# Reading a nanobody interface on a phage tail assembly chaperone

The surface in question combines helices, strands and the loops at both ends of the target chain. It belongs to a tail assembly chaperone from an unclassified Caudoviricetes phage, and the binder covering it is a nanobody (VHH). All structures and binding effects here are computed rather than measured.

Target sequence: MTMNKTTGQFETADGTVHEGIRIMLQDKLQLERTARIKKWDVQESPFTTTAFLVWHAAKREKITELSFEEFSDQIIDATMDTEGDDSDLAQS

Starting nanobody: EVQLVESGGGLVQAGESLRLSCAASGSSSFPIKMGWYRQPPGKQREGVAAIDWYGQIKYAESVKGRFAISKANAKNTVYLQMNSLRPEDTAVYYCKVSDLFGSYWGQGTQVTVSS

Co-folded model of the target and the binder:
Amino acid sequence: MTMNKTTGQFETADGTVHEGIRIMLQDKLQLERTARIKKWDVQESPFTTTAFLVWHAAKREKITELSFEEFSDQIIDATMDTEGDDSDLAQS
Amino acid sequence: EVQLVESGGGLVQAGESLRLSCAASGSSSFPIKMGWYRQPPGKQREGVAAIDWYGQIKYAESVKGRFAISKANAKNTVYLQMNSLRPEDTAVYYCKVSDLFGSYWGQGTQVTVSS
Repeated sequence: MTMNKTTGQFETADGTVHEGIRIMLQDKLQLERTARIKKWDVQESPFTTTAFLVWHAAKREKITELSFEEFSDQIIDATMDTEGDDSDLAQS
Repeated sequence: EVQLVESGGGLVQAGESLRLSCAASGSSSFPIKMGWYRQPPGKQREGVAAIDWYGQIKYAESVKGRFAISKANAKNTVYLQMNSLRPEDTAVYYCKVSDLFGSYWGQGTQVTVSS
């Protein structure tokens, strides 16, 4: 196992993209706590998991002041990426 | 712990096909990206194909049009269909999975393509 840098991004309805949002251990720990309470199946809920992690990191960085519910309702899309050995691959 | 088990390698003639499988198991898997890498004899390991959690697919230029990556989410399995194999495709093929905590590698499966 090797450690990876995980970053997130999201797009607001006006077309603004916020990128380079570092997903930190504290965001992952809060995901675990929240998923237990909300009974999310994290493995089967990639979009909820992604939205929560990006939101929590963005809130921590003061990029957004929205609640998670508001964020989920208003944001066009959110994704995460990890750095790895695939920099020489191209999209198909 | 995430455990990766590769299968499907072997010895084939140029022009033939093989299908590699990699089954991932573990209690903490958040598979943000799954992919195939290969290490040709005497060379560094190189990327072959990747598929991310959102369905985006990437290929090395040398395998585009010949190889196809896919996944079966219900089985936590990623596949590599390798068509029109060439001797240059000879390598140990490794499965890689990246989740929120790190990256994991399989043990590798040998693919040998003879002329």

Numbering runs sequentially along each chain, without an antibody numbering scheme. Mutations always belong to the binder, and each design is compared with the baseline, the best design up to that point.

## Design 1

Problem: What do F30W in CDR1 and Y59N in CDR2 do to the starting nanobody?

Solution: Predicted binding is about the same, so neither is kept. Binder residue 30 trades the target's Thr49 for Val42 and Gln43. Asn59 hydrogen-bonds to target Ala90 and Ser92, where tyrosine only grazed Leu89. These new contacts bring no net benefit.

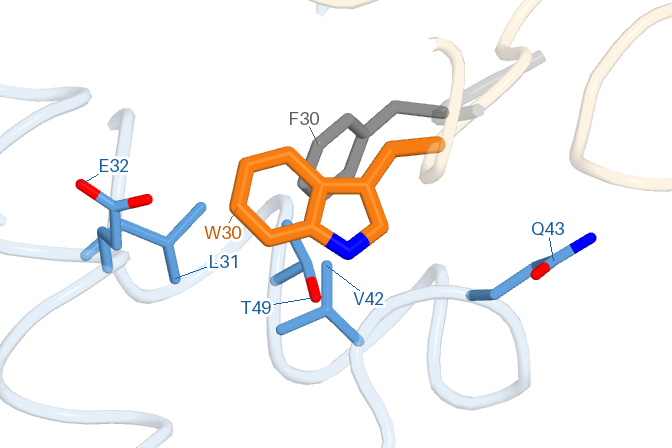
F30W near target Val42, Gln43 and Thr49, with the old side chain gray, the new one orange and target residues blue. Throughout, dashed lines are the polar contacts of just the one model drawn; the description keeps to bonds found in a majority of the models.

## Design 2

Problem: How does the nanobody fare with K96Y and Y104H in CDR3?

Solution: The pair is predicted to diminish binding and is dropped. In the baseline, binder Lys96 forms a salt bridge with target Asp85, and Tyr104 rests on target Met1. The variant has no reliable pose, but losing that charge pair is a plausible cost.

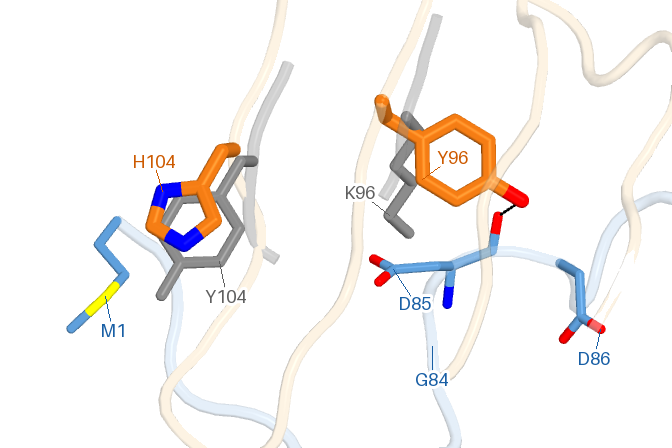
K96Y and Y104H with target Met1, Asp85 and Asp86.

## Design 3

Problem: What follows from S29L in CDR1 and A50M in CDR2?

Solution: Predicted binding holds level, and the baseline stands. Binder residue 29 skims target Gln43 as either serine or leucine. Ala50 only brushes target Asp86 and Leu89, and methionine finds no lasting partner. Both positions appear peripheral.

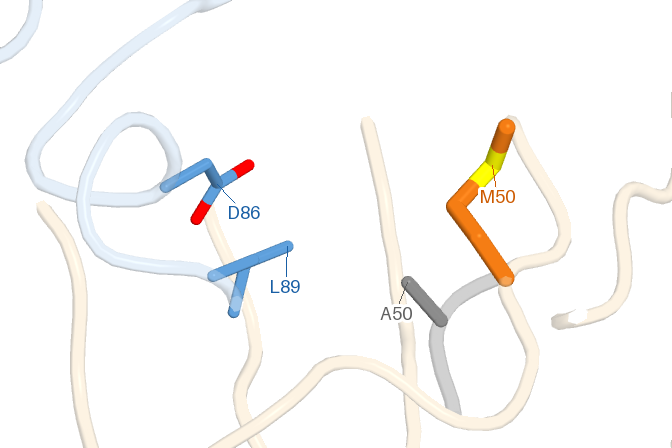
A50M beside target Asp86 and Leu89.

## Design 4

Problem: What is the effect of Y54R in CDR2 with S98D in CDR3?

Solution: Together they are predicted to boost binding greatly, and they enter the baseline. Binder Asp98 packs against and hydrogen-bonds to target Thr82, which serine hardly reached; a carboxylate is a good acceptor for a threonine hydroxyl. Arg54 gives up tyrosine's contacts with target Thr50 and Met80 and lies loosely by Asp77 and Thr79. Meanwhile, binder Trp53 gains target Phe47 and Thr50, perhaps using the vacated space. Neither mutation can be credited alone.

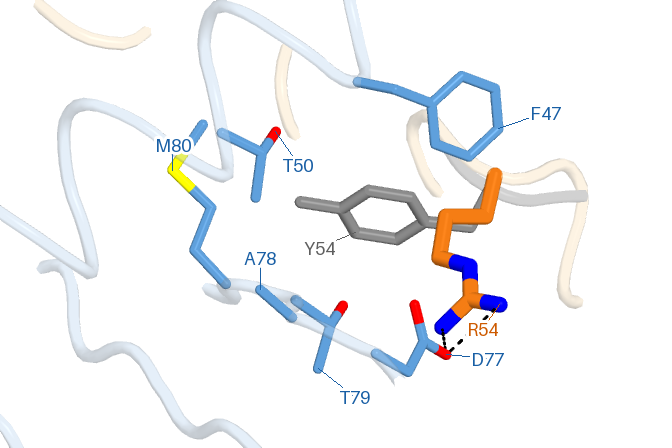
Y54R among target Thr50, Asp77, Thr79 and Met80.

## Design 5

Problem: What happens when CDR3 takes L100A and S103E?

Solution: The mutations are predicted to diminish binding sharply and are discarded. Baseline Leu100 packs against target Lys28 and Leu53, while Ser103 hydrogen-bonds to target Thr2 and Asn4. No dependable pose emerges. Alanine may leave a hydrophobic gap, and glutamate may be too large for the serine's place.

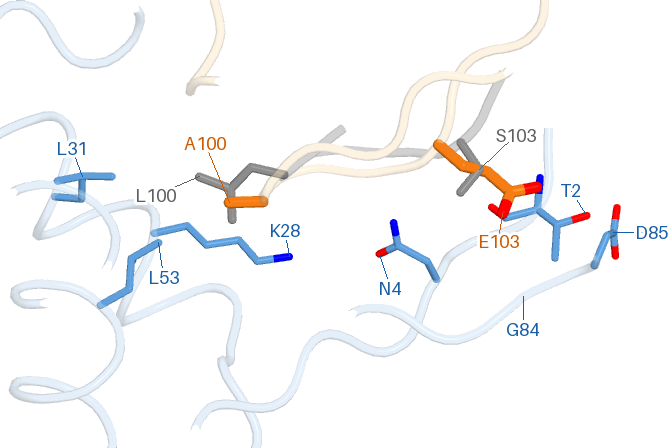
L100A and S103E with target Thr2, Asn4, Lys28 and Leu53.

## Design 6

Problem: How do I32V in CDR1 and Y59F in CDR2 compare with the baseline?

Solution: They are predicted to diminish binding severely and are not kept. Baseline Ile32 lies along target Met80, Asp81 and Thr82, and Tyr59 pairs its backbone with target Ala90. The variant cannot be placed with confidence. A shorter residue 32 may loosen the packing, though the contacts do not explain so large a loss.

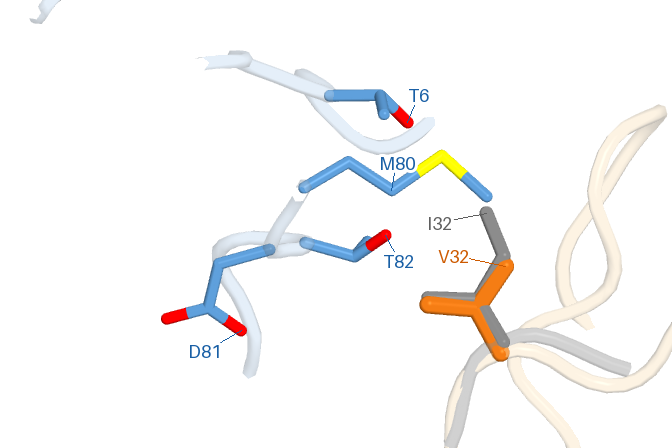
I32V against target Met80, Asp81 and Thr82.

## Design 7

Problem: What comes of S28N in CDR1 with Y104S in CDR3?

Solution: This design is predicted to diminish binding, leaving the baseline in place. Binder residue 28 stays marginal beside target Gln43, but Ser104 loses the ring's contact with target Met1. Binder Phe101 and Gly102 also release target Lys28 and Asn4, suggesting that the tyrosine helps seat CDR3.

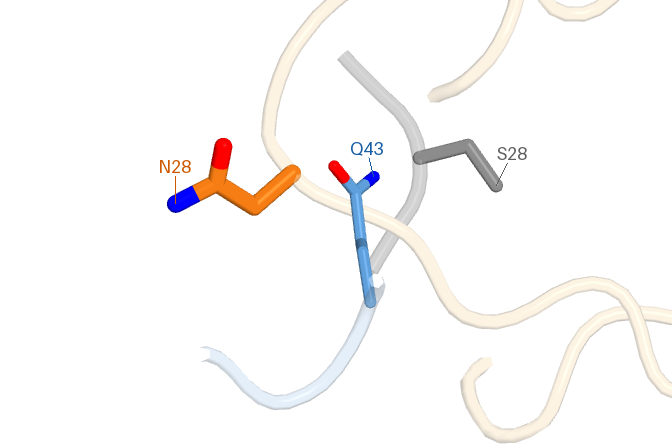
S28N next to target Gln43.

## Design 8

Problem: What do F30Y in CDR1 and F101E in CDR3 do?

Solution: They are predicted to diminish binding steeply and are set aside. Baseline Phe30 now sits among target Val42, Pro46, Thr49 and Met80, while Phe101 leans on target Lys28. The variant's pose is uncertain. A hydroxyl may suit the largely nonpolar patch poorly, and glutamate removes a ring that covered the lysine.

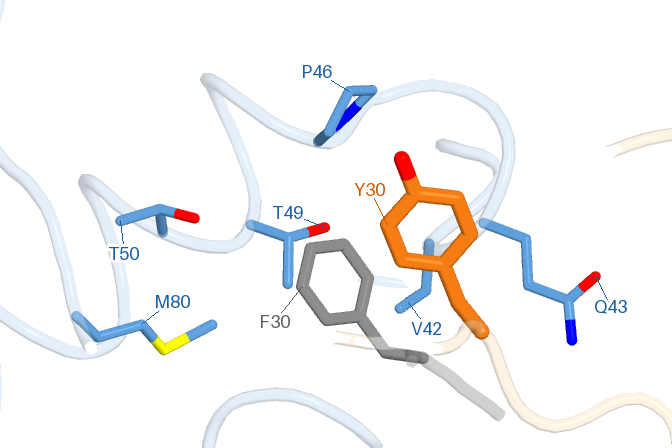
F30Y laid onto the earlier design's pose, near target Val42, Pro46, Thr49 and Met80.

## Design 9

Problem: What results from D98E and L100Y in CDR3?

Solution: The combination is predicted to diminish binding greatly, and the baseline is retained. No convincing pose is found. Glutamate may overshoot the target's Thr82, aspartate's partner, and tyrosine may crowd leucine's place by target Lys28 and Leu53.

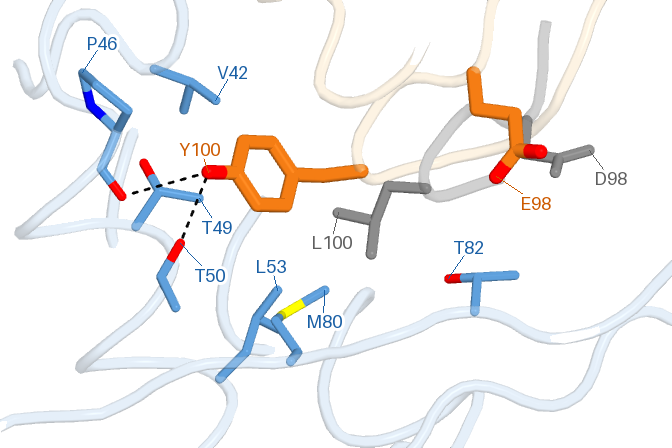
L100Y and D98E with target Leu53, Met80 and Thr82.

## Design 10

Problem: How does CDR1 respond to S28D with F30Y?

Solution: These are predicted to diminish binding heavily and are dropped. Again the pose is unresolved. Binder Ser28 makes only glancing contact with target Gln43, so suspicion falls on Tyr30, shared with design 8, although it is never tested alone.

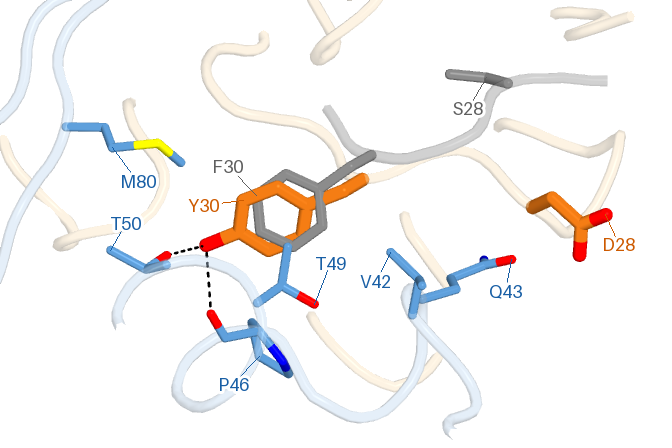
F30Y and S28D near target Val42, Gln43, Pro46 and Met80.

## Design 11

Problem: What is the outcome of F30V in CDR1 with Y104S in CDR3?

Solution: The pair is predicted to diminish binding and is not adopted. Binder Val30 keeps target Thr49 but no longer reaches Val42, Pro46 or Met80, and Ser104 scarcely meets target Met1. Hydrogen bonds from binder Trp53 and Asp99 also disappear. The smaller side chains probably leave both sites underfilled.

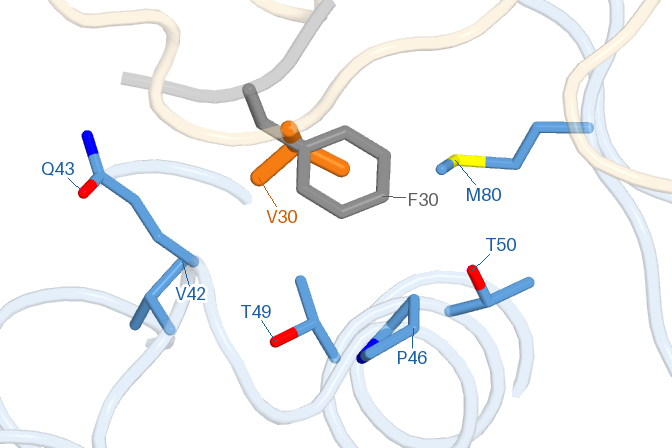
F30V facing target Val42, Pro46, Thr49 and Met80.

## Design 12

Problem: What do R54Q in CDR2 and S103T in CDR3 bring?

Solution: They are predicted to diminish binding drastically, so the baseline continues. The model yields no trustworthy pose. Glutamine removes a positive charge near target Asp77, while threonine adds a branch beside target Thr2 and Asn4. Either could contribute.

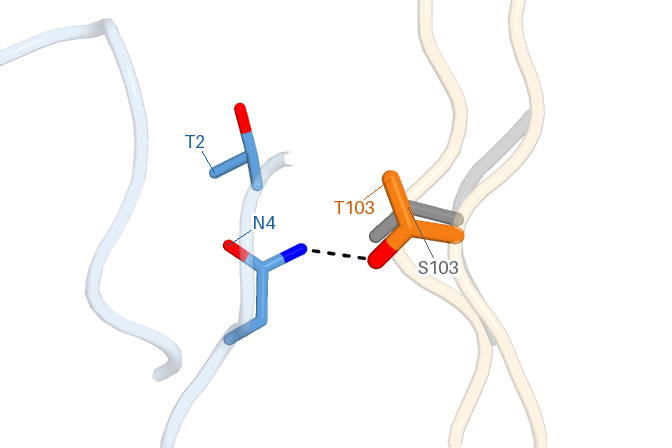
S103T beside target Thr2 and Asn4.

## Design 13

Problem: How does the design fare with W53M and K58I in CDR2?

Solution: Predicted binding is essentially unchanged, and neither is carried forward. Binder Met53 packs only against target Met80, giving up tryptophan's contacts with Pro46, Phe47, Thr50 and Thr79. Ile58 keeps target Leu89 but loses Ala90 and Gln91. The contacts do not explain why these losses cost so little.

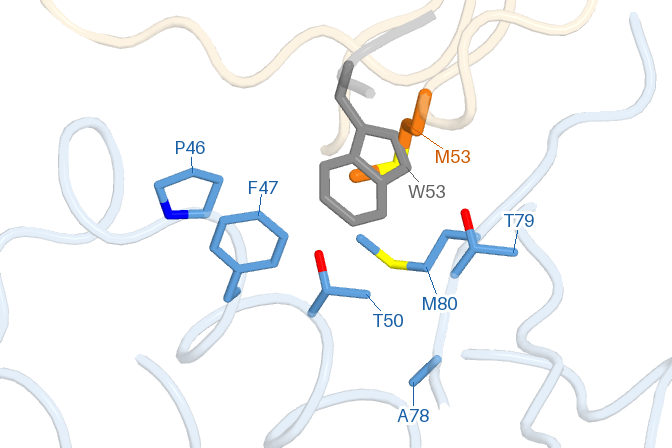
W53M among target Pro46, Phe47, Thr50 and Met80.

## Design 14

Problem: What follows from W53Y and Y59L in CDR2?

Solution: The two are predicted to boost binding and join the baseline. Binder Tyr53 covers less than tryptophan but still packs against target Thr50 and Met80 and hydrogen-bonds to the Met80 backbone. Leu59 preserves the backbone pairing with target Ala90, and Arg54 settles onto target Thr79. The smaller ring may let the loop fit better, although the two mutations' effects cannot be separated.

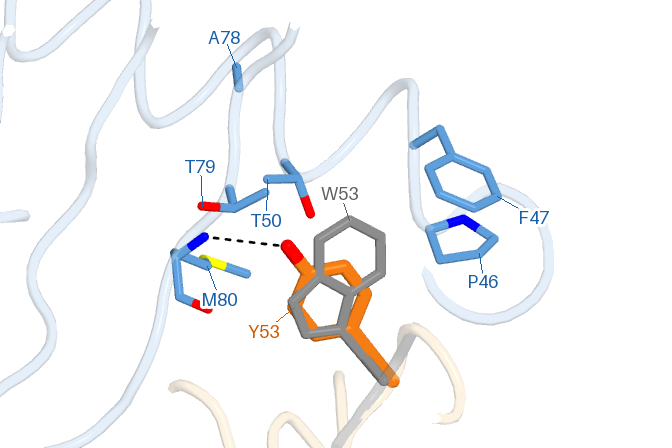
W53Y with target Thr50, Thr79 and Met80.

## Design 15

Problem: What happens with I57T in CDR2 and S103T in CDR3?

Solution: This pairing is predicted to diminish binding and is left behind. Binder Thr57 lacks isoleucine's backbone bond to target Ser92, and Thr103 loses serine's hydrogen bonds to target Thr2 and Asn4. Binder Asp98 and Gly102 also let go of target Thr82 and Asn4. The branch at 103 may displace CDR3, consistent with design 12.

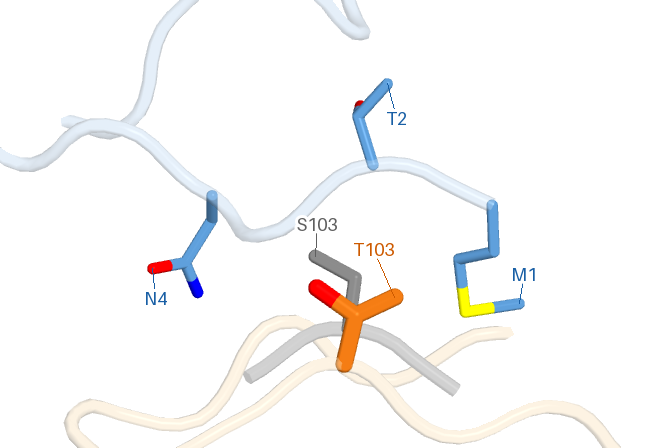
S103T near target Met1, Thr2 and Asn4.

## Design 16

Problem: What is the effect of Y53W and R54K in CDR2?

Solution: They are predicted to diminish binding, so Tyr53 and Arg54 stay. Binder Trp53 regains target Pro46, Phe47 and Thr79, and Lys54 hydrogen-bonds to Thr79, where arginine packed. The contacts look richer and do not account for the decline.

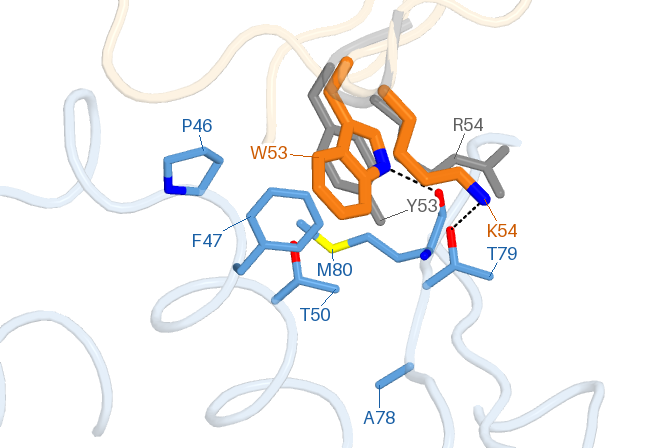
Y53W and R54K with target Pro46, Phe47, Thr79 and Met80.

## Design 17

Problem: What comes of I57T in CDR2 with F101W in CDR3?

Solution: Together they are predicted to boost binding, and both are kept. Binder Trp101 extends phenylalanine's packing on target Lys28 to Leu25 and Glu32, its broad ring spanning the helix face. Thr57 retains the backbone pairing with target Ser92 and adds hydrogen bonding through its hydroxyl. Either may drive the gain, but threonine's fit here points further to S103T as the trouble in design 15.

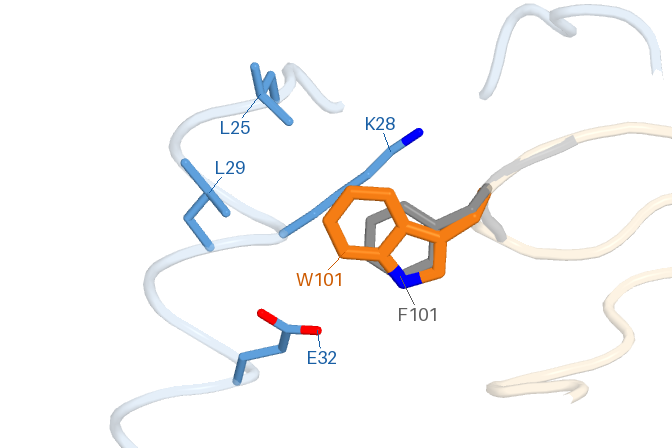
F101W against target Leu25, Lys28 and Glu32.

## What the target wants from a binder

The best design overall is design 17, carrying W53Y, Y54R, I57T, Y59L, S98D and F101W. It is predicted to bind far better than the start, with moderate confidence in the modelled interface.

Final nanobody: EVQLVESGGGLVQAGESLRLSCAASGSSSFPIKMGWYRQPPGKQREGVAAIDYRGQTKLAESVKGRFAISKANAKNTVYLQMNSLRPEDTAVYYCKVDDLWGSYWGQGTQVTVSS

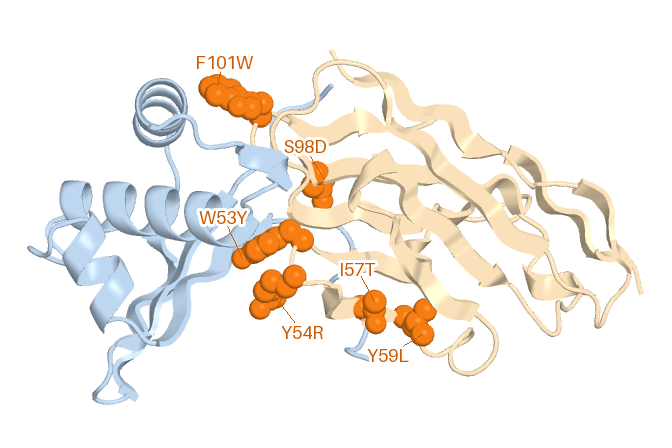
The final complex, with the target pale blue, the binder pale orange and side chains that differ from the start as orange spheres.

On the target's helices and neighboring strand, the predictions favor well-fitted hydrophobic and aromatic side chains. Binder Phe30 covers target Val42, Pro46, Thr49 and Met80, while Ile32 follows Met80 through Thr82. Binder Tyr53 meets target Thr50 and Met80, Leu100 reaches Leu53, and Trp101 spans Leu25, Lys28 and Glu32.

Elsewhere they favor polar partners. Binder Lys33 and Lys96 complement the target's acidic Asp81, Asp85 and Asp86, with Asp98 at target Thr82 and Arg54 at Thr79. A small, unbranched Ser103 and an aromatic Tyr104 hold the target's N-terminus, and binder Thr57 and Leu59 pair their backbones with its C-terminal tail.

The predictions argue against tyrosine or valine at binder position 30, shrinking or enlarging Leu100, replacing Ser103 or Tyr104, and removing the charge at 96. Since every mutation comes with a partner, these preferences remain inferences, and added contacts alone do not guarantee better predicted binding.